# Reading the interface between a minibinder and an acylphosphatase

The starting design was a helical minibinder of 77 residues, modelled against an acylphosphatase sequence from an unclassified Candidatus Riflebacteria. None of these binders was made or assayed, so every structure and binding effect is a prediction.

Target: MAENELIRIRLLVRGRVQGVGFRRFVWRVAQSLPIGGWVKNQPEGSVEIEACGAIGHIGHFISDVRAGSFLSRVDEIEELRREKLNQMPDAVFEIR

Starting design: MLTDKEIVDKLAKYMAEGNEEATKKVLKDYPDFDLDEYFDKVHKPARKAAGYSEDIIEDQREPIEALRKLQEKVKAQ

Predicted starting complex, target first:
């Protein structure tokens, strides 16, 4: 797939990722890239992310998320789904 | 006797669990441990070497703020 192709991806992040500032970290990483979406805590302790943007930028985002923040530990990132986009939706990334 | 990394890992674990009493005990057992020094001398250089921007790295200091305040209270007792 071309690096500039637009996608929407849904991710589930497992590890020590709640209560340690991880959602704020994800949000900050997203602010540094032309991507939109959201990050949300899940009841079972994981963090769910939706990210929209060019494939190349999504790749950078996932790499930074995998590294995690200071107090977090990312054990696994599962891709729940992926779809091709014809145009960028709103480029707002929010903490839910 | 815990290493610096083991101290940080325990604090992160207990924070994630919402266990304030266990967090306080670690801070009381290691009253001279400097969280900001560990961040500045261990975490930040490693992330800069990996190519992360200064602003993103510095923002990761935010969750230490609660631990720092708690550590100061425990030291004052």
């Amino acid at each position: 797939m071309a690096e500039n192709e637009l996608i929407r991806i849904r991710l589930l992040v497992r590890g020590r990722v709640q209560g340690v500032g991880f959602r704020r970290f994800v949000w900050r990483v997203a602010q540094s890239l032309p991507i939109g979406g959201w990050v949300k805590n899940q009841p079972e302790g994981s963090v769910e992310i939706e990210a929209c943007g060019a494939i190349g930028h999504i790749g950078h985002f996932i790499s930074d998320v995998r590294a995690g923040s200071f107090l977090s530990r990312v054990d696994e990132i599962e891709e729940l789904r992926r779809e091709k986009l014809n145009q960028m939706p709103d480029a707002v990334f929010e903490i839910r | 006797m815990l290493t610096d990394k083991e101290i940080v890992d325990k604090l992160a674990k207990y924070m994630a669990e919402g266990n304030e009493e266990a967090t306080k005990k670690v801070l009381k057992d290691y009253p001279d441990f400097d969280l900001d020094e560990y961040f500045d001398k261990v975490h930040k250089p490693a992330r800069k070497a990996a190519g992360y921007s200064e602003d993103i790295i510095e923002d990761q200091r935010e969750p230490i703020e609660a631990l720092r305040k708690l550590q100061e209270k425990v030291k004052a007792q």

Binder helix 1 lay against the target's strand residue R16 and loop residues F70 and L71. Helix 3 also met F70 and hydrogen-bonded to the backbone just before it, while the following binder loop rested on the target's D64. Helix 4 ran past the target's R24, F25 and R28 toward V20 and F70. Each candidate was built on the working design, the best one so far.

## Helix 4 and the surface around the target's F70

The first candidate carried D55E in helix 4, where the binder's aspartate only grazed the target's R28. Introducing it was predicted to leave binding essentially intact. The glutamate found no lasting partner, so its extra reach apparently offered little, and D55 stayed.

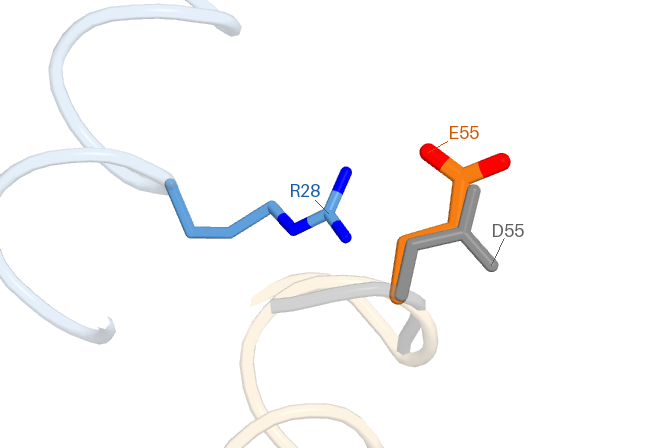
D55E beside the target's R28, with the old side chain in gray, the new one in orange and target residues in blue. Dashes in these pictures mark polar contacts in a single prediction; the text goes by what most predictions agree on, which may be fewer bonds.

Next came A12M+H43L+P63F. The binder's A12 had rested on the target's R16 and L71, H43 on F70, and P63 on V20 and L71. Together the changes sharply decreased predicted affinity and were discarded. The complex could no longer be modelled reliably. Bulkier side chains at 12 and 63 may have crowded the interface, but no single mutation could be blamed.

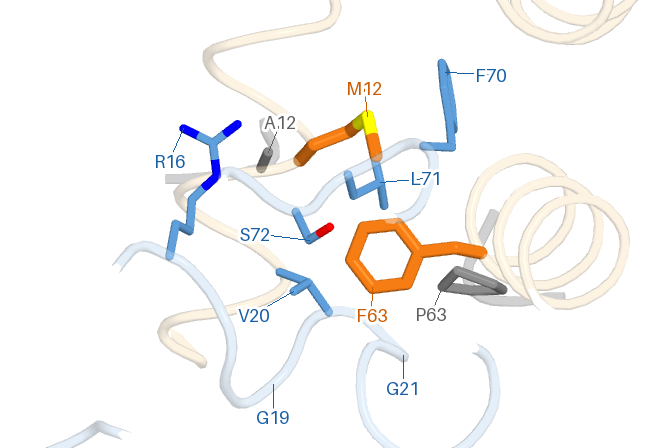
P63F and A12M, laid onto the earlier design's pose, near the target's R16, V20, F70 and L71.

I56A shortened a helix 4 side chain that brushed the target's F25, R28, V29 and S32. This candidate underperformed the working design in predicted binding. Alanine kept only a faint contact with R28, suggesting that even loose hydrophobic cover of this target helix was useful. I56 was retained.

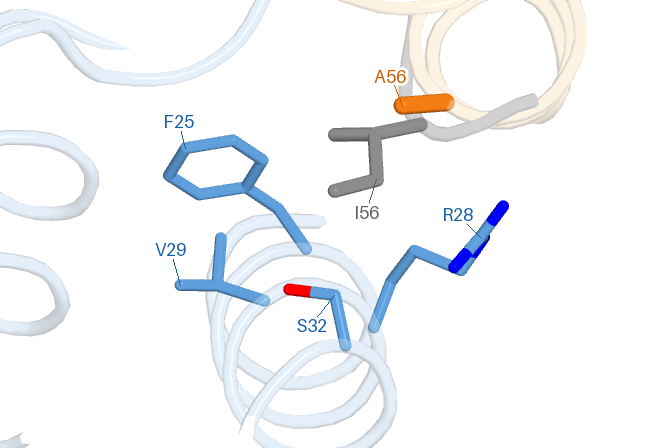
I56A facing the target's F25, R28, V29 and S32.

The binder's I64, also in helix 4, sat against the target's F70. Introducing I64Y was predicted to lower binding greatly, and it was dropped. No dependable binding position emerged, perhaps because a long, polar-tipped ring could not fit the space of a compact aliphatic side chain.

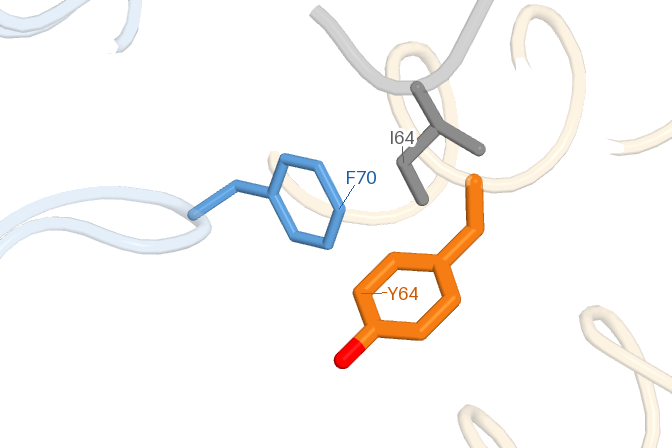
I64Y next to the target's F70.

F39W enlarged a helix 3 ring that also leaned on the target's F70. The change caused a large decrease in computed affinity, so F39 remained. The binder's placement became uncertain. Tryptophan preserved aromatic character, which made size or shape the likelier problem.

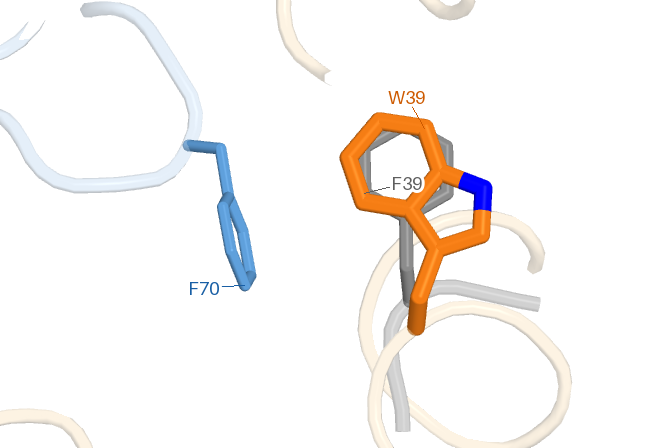
F39W next to the target's F70.

## Polar contacts along the target's strand and loops

In D9E+A16G+Q60D, the binder's D9 had just reached the target's R16, and A16 had lain against it. Q60 had touched F25 and S69 and hydrogen-bonded to the F70 backbone. This candidate outperformed the starting design in predicted binding and became the working design.

The longer E9 formed a salt bridge with R16, while G16 lightly approached the target's Q18, G19 and V20. D60 kept the backbone hydrogen bond and nestled against S69 and F70. Better charge pairing and a closer fit were both plausible, but the three contributions could not be separated.

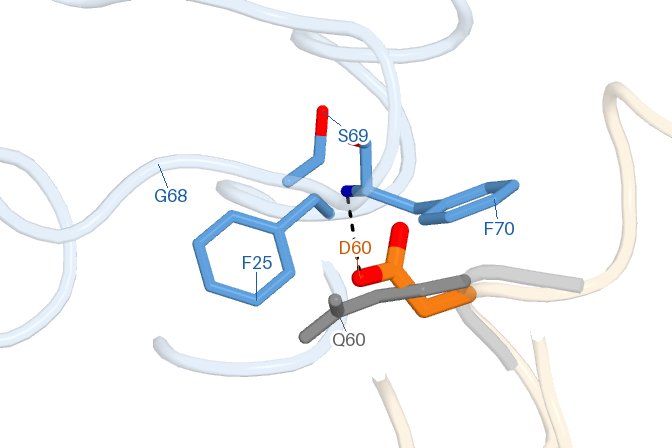
Q60D among the target's F25, G68, S69 and F70.

The binder's loop residue Y52 now both touched and hydrogen-bonded to the target's D64. Introducing Y52H was expected to lower binding, and it was not kept. Histidine only skimmed D64 and A67. The binder's I56 gained contact with F25 and V29, while D59 drew back from R24. The smaller, more polar ring probably covered this patch less well.

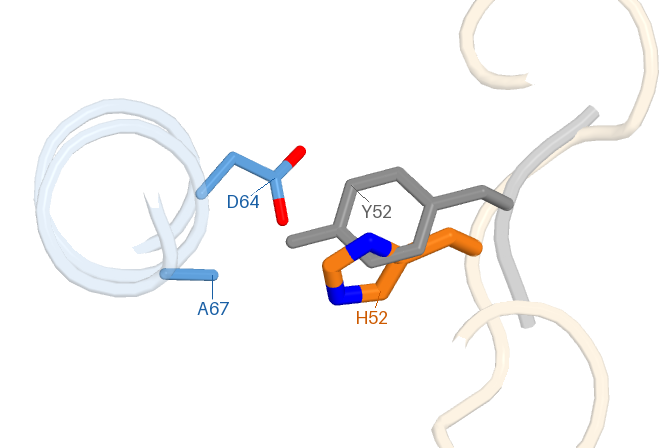
Y52H near the target's D64 and A67.

R47L replaced the helix 3 arginine that hydrogen-bonded to the target's backbone at A67 and G68. Predicted affinity decreased steeply, and the mutation was set aside. The model gave no trustworthy arrangement of the complex. Leucine's side chain cannot donate hydrogen bonds to backbone carbonyls, a likely cause.

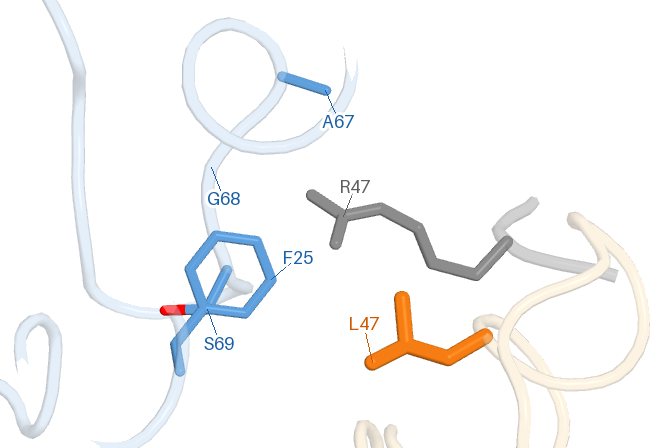
R47L near the target's F25, A67, G68 and S69.

R47M put a longer, flexible side chain in place of that same backbone-binding arginine. It fell far short of the working design in modelled binding. Methionine merely grazed the target's F25. The binder's Y52 gained contact with F25 but lost its D64 hydrogen bond, and D59 loosened against R24 while forming a salt bridge with R28. Both replacements suggested that arginine's polar head mattered, so R47 stayed.

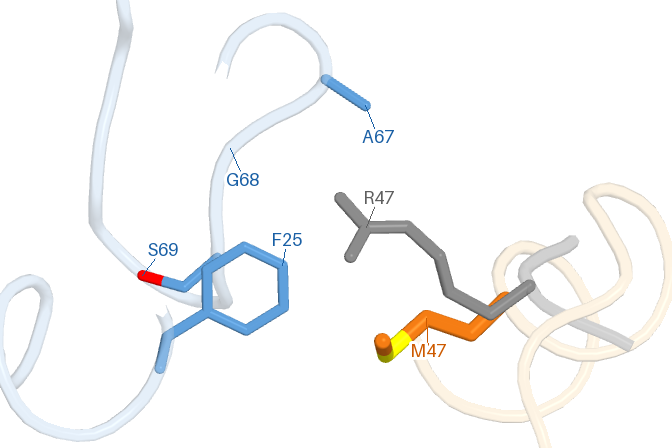
R47M near the target's F25, A67, G68 and S69.

## Contacts with the target's F70 and L71

H43V changed another helix 3 residue bordering the target's F70. Introducing it was predicted to weaken binding severely, and histidine was kept. The binder could not be positioned with confidence. Short, branched valine may have left a gap beside F70, and it is also a poor helix former.

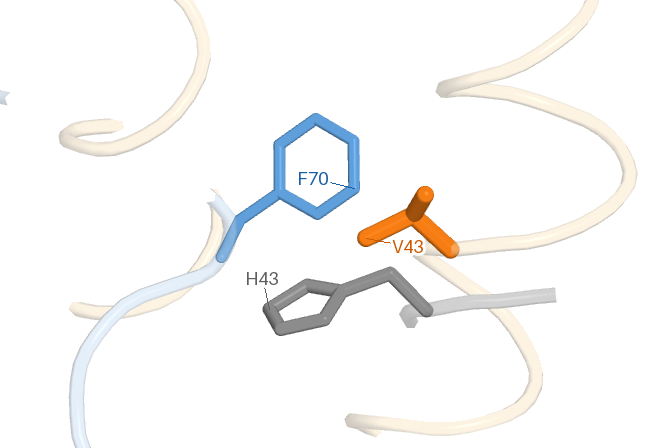
H43V beside the target's F70.

A12E placed a charge in helix 1, where alanine sat against the target's R16 and L71. The change greatly decreased computed affinity and was rejected. No reliable complex resulted, despite the positive charge of R16 nearby. Like the earlier combination containing A12M, this was consistent with a site that had room only for a small residue.

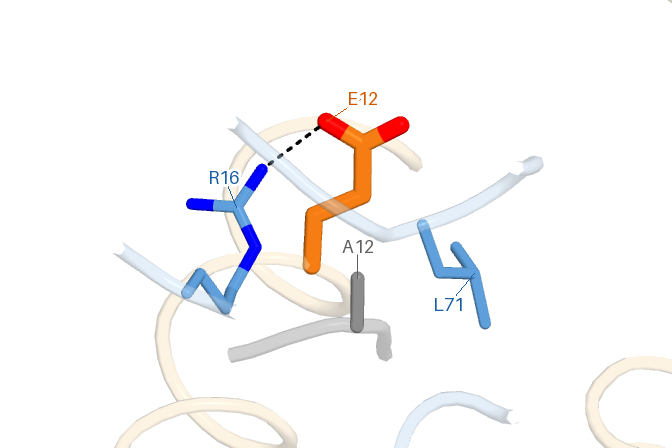
A12E near the target's R16 and L71.

## The binder loop and the start of helix 4

Y52F removed the hydroxyl from the loop tyrosine that touched and hydrogen-bonded to the target's D64. This candidate surpassed the working design in predicted binding and took its place. Phenylalanine settled against F25, D64 and A67. The binder's R47 gained contact with A67 and I56 with V29, although D59 eased away from R24. A fully nonpolar ring seemed to suit this patch better than either tyrosine or histidine, even at the cost of a hydrogen bond.

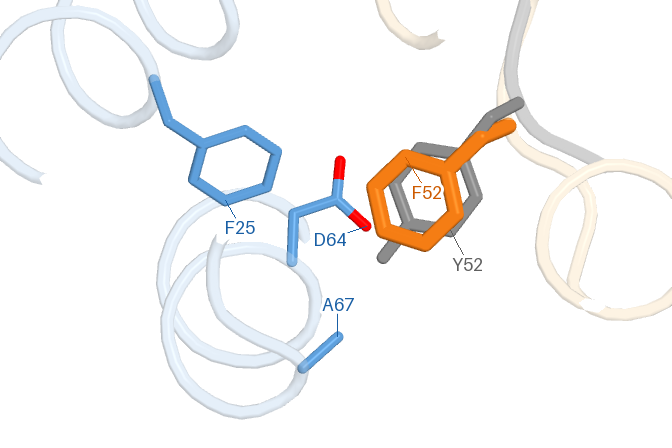
Y52F among the target's F25, D64 and A67.

D60N neutralized the binder aspartate that lay against the target's S69 and F70 and hydrogen-bonded to the F70 backbone. Introducing it was predicted to reduce binding, so D60 stayed. Asparagine made the same contacts, which therefore did not explain the result. A charged carboxylate may simply have been the stronger hydrogen-bond acceptor.

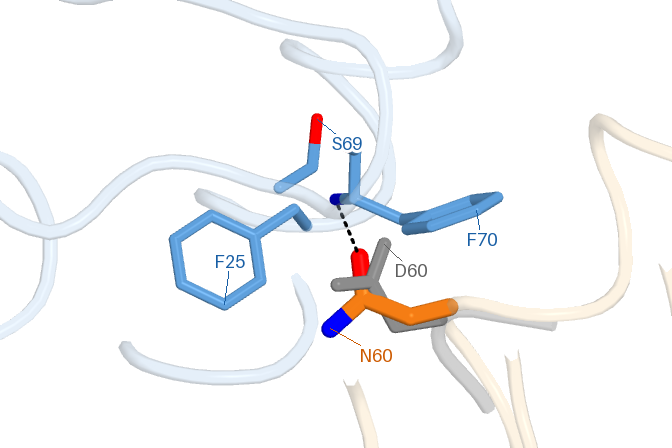
D60N near the target's F25, S69 and F70.

## Combinations across the interface

E9T+Y38A+F52Y altered the binder's salt bridge to R16, a helix 3 contact with F70, and the ring resting on F25, D64 and A67. Predicted affinity decreased heavily, and none of the three was kept. T9 and A38 had no steady partners, while Y52 regained its D64 hydrogen bond. The binder's V8 and L35 also lost contact with F70, and I56 with V29. Restoring tyrosine had been disfavored by the single comparison at 52, but a thinner wall around F70 and the missing salt bridge may have added to the loss.

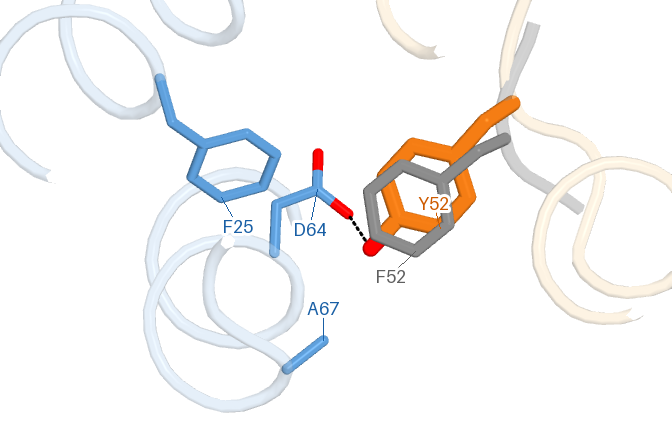
F52Y near the target's F25, D64 and A67.

D55Q+D59Y+D60W replaced three acids in helix 4. D55 had grazed the target's R28, D59 had touched R28 and formed a salt bridge with R24, and D60 had held the S69–F70 loop. The candidate trailed the working design badly in predicted binding and was abandoned. Its position on the target was unresolved. Lost charge pairing and the bulk of two new rings were both possible causes.

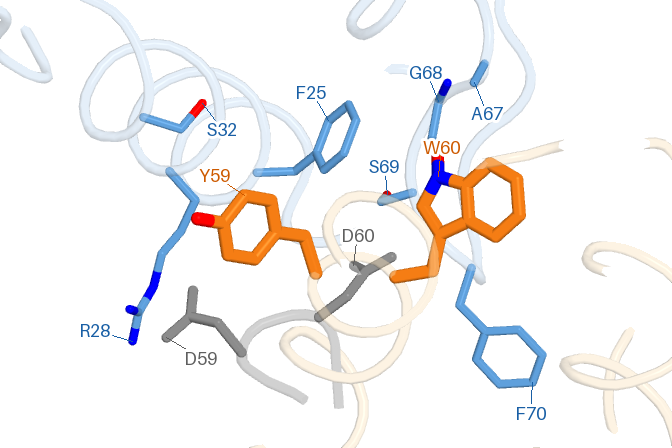
D60W and D59Y near the target's F25, R28, S69 and F70.

In K13E+M15L+E62G, the binder's K13 had brushed the target's R16, M15 had rested on L71, and E62 on R24. Introducing the set was predicted to leave binding about the same, and the working design stood. E13 still only brushed R16, L15 lightly touched G19 and L71, and G62 had no lasting contact. The binder's P63 gained contact with L71. These positions looked tolerant, although opposing effects could have cancelled.

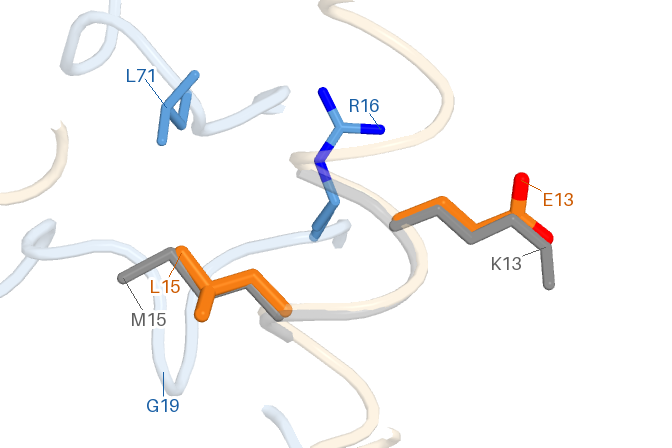
M15L and K13E near the target's R16, G19 and L71.

F52K+D60N+P63H changed the binder's ring against F25, D64 and A67, its aspartate at the F70 backbone, and its proline against V20 and G21. Computed affinity decreased sharply, and the set was discarded. No credible binding arrangement was found. D60N had already been unfavorable alone, and the polar replacements on two largely nonpolar patches may have compounded it.

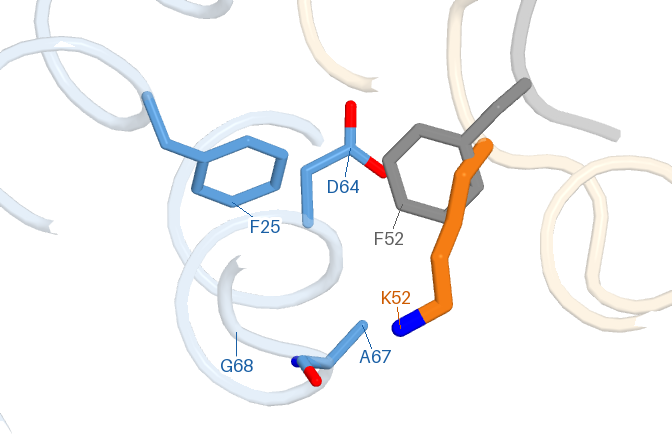
F52K, laid onto the earlier design's pose, near the target's F25, D64, A67 and G68.

K13Q+Y38V+D60W changed the binder's light contact with R16, its tyrosine against F70, and the aspartate bonded to the F70 backbone. This candidate performed far below the working design in predicted binding and was not adopted. Q13 still grazed R16 and V38 still met F70, but W60 lay against F25 without the backbone hydrogen bond. The binder's F52 lost F25 and I56 lost V29, while D59 gained a salt bridge with R28. Tryptophan may have displaced its neighbors, though its effect was not isolated.

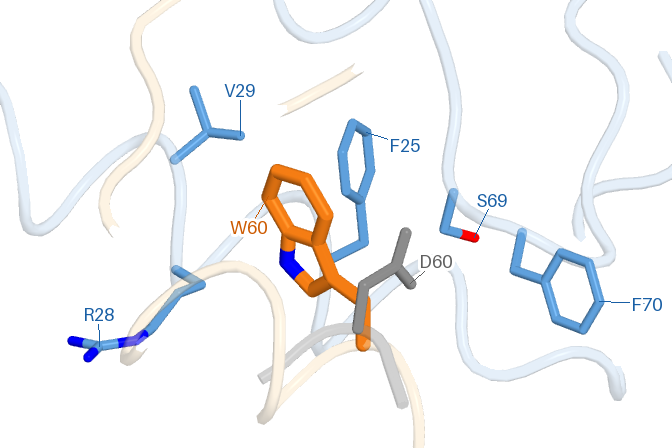
D60W among the target's F25, R28, V29, S69 and F70.

## The whole interface

The best design carried D9E+A16G+Y52F+Q60D. It was predicted to bind far better than the starting design, with a confidently modelled interface.

Final design: MLTDKEIVEKLAKYMGEGNEEATKKVLKDYPDFDLDEYFDKVHKPARKAAGFSEDIIEDDREPIEALRKLQEKVKAQ

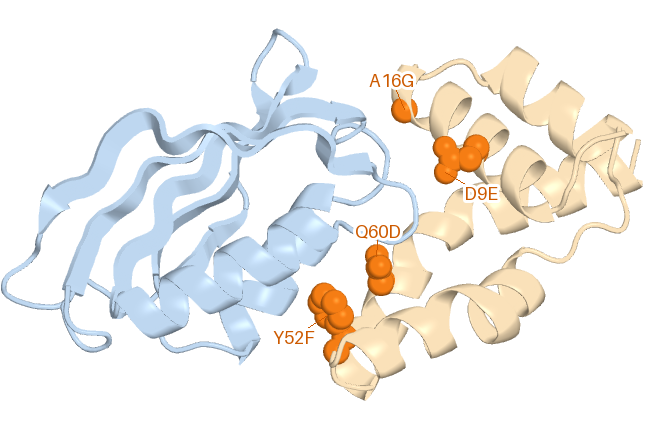
The final complex, with the target in pale blue, the binder in pale orange and side chains that differ from the start as orange spheres.

The predictions favored a close-fitting enclosure for the target's F70, formed by the binder's V8, L35, Y38, F39, H43 and I64, with a small A12 against R16 and L71. They also favored hydrogen bonds to that loop's backbone, from arginine at 47 and aspartate at 60. Nearby, the preference was for phenylalanine at 52 against F25 and A67, and a sizeable hydrophobic residue at 56 against V29. Acids at 9 and 59 paired with the target's R16 and R24, and P63 lay against V20 and G21, although none of these was tested alone.

The changes to avoid, by these predictions, were larger rings at 39 or 64, valine at 43, glutamate at 12, nonpolar replacements at 47, polar rings at 52, alanine at 56 and loss of the charge at 60. Position 55, and more tentatively 13, 15 and 62, offered the most freedom.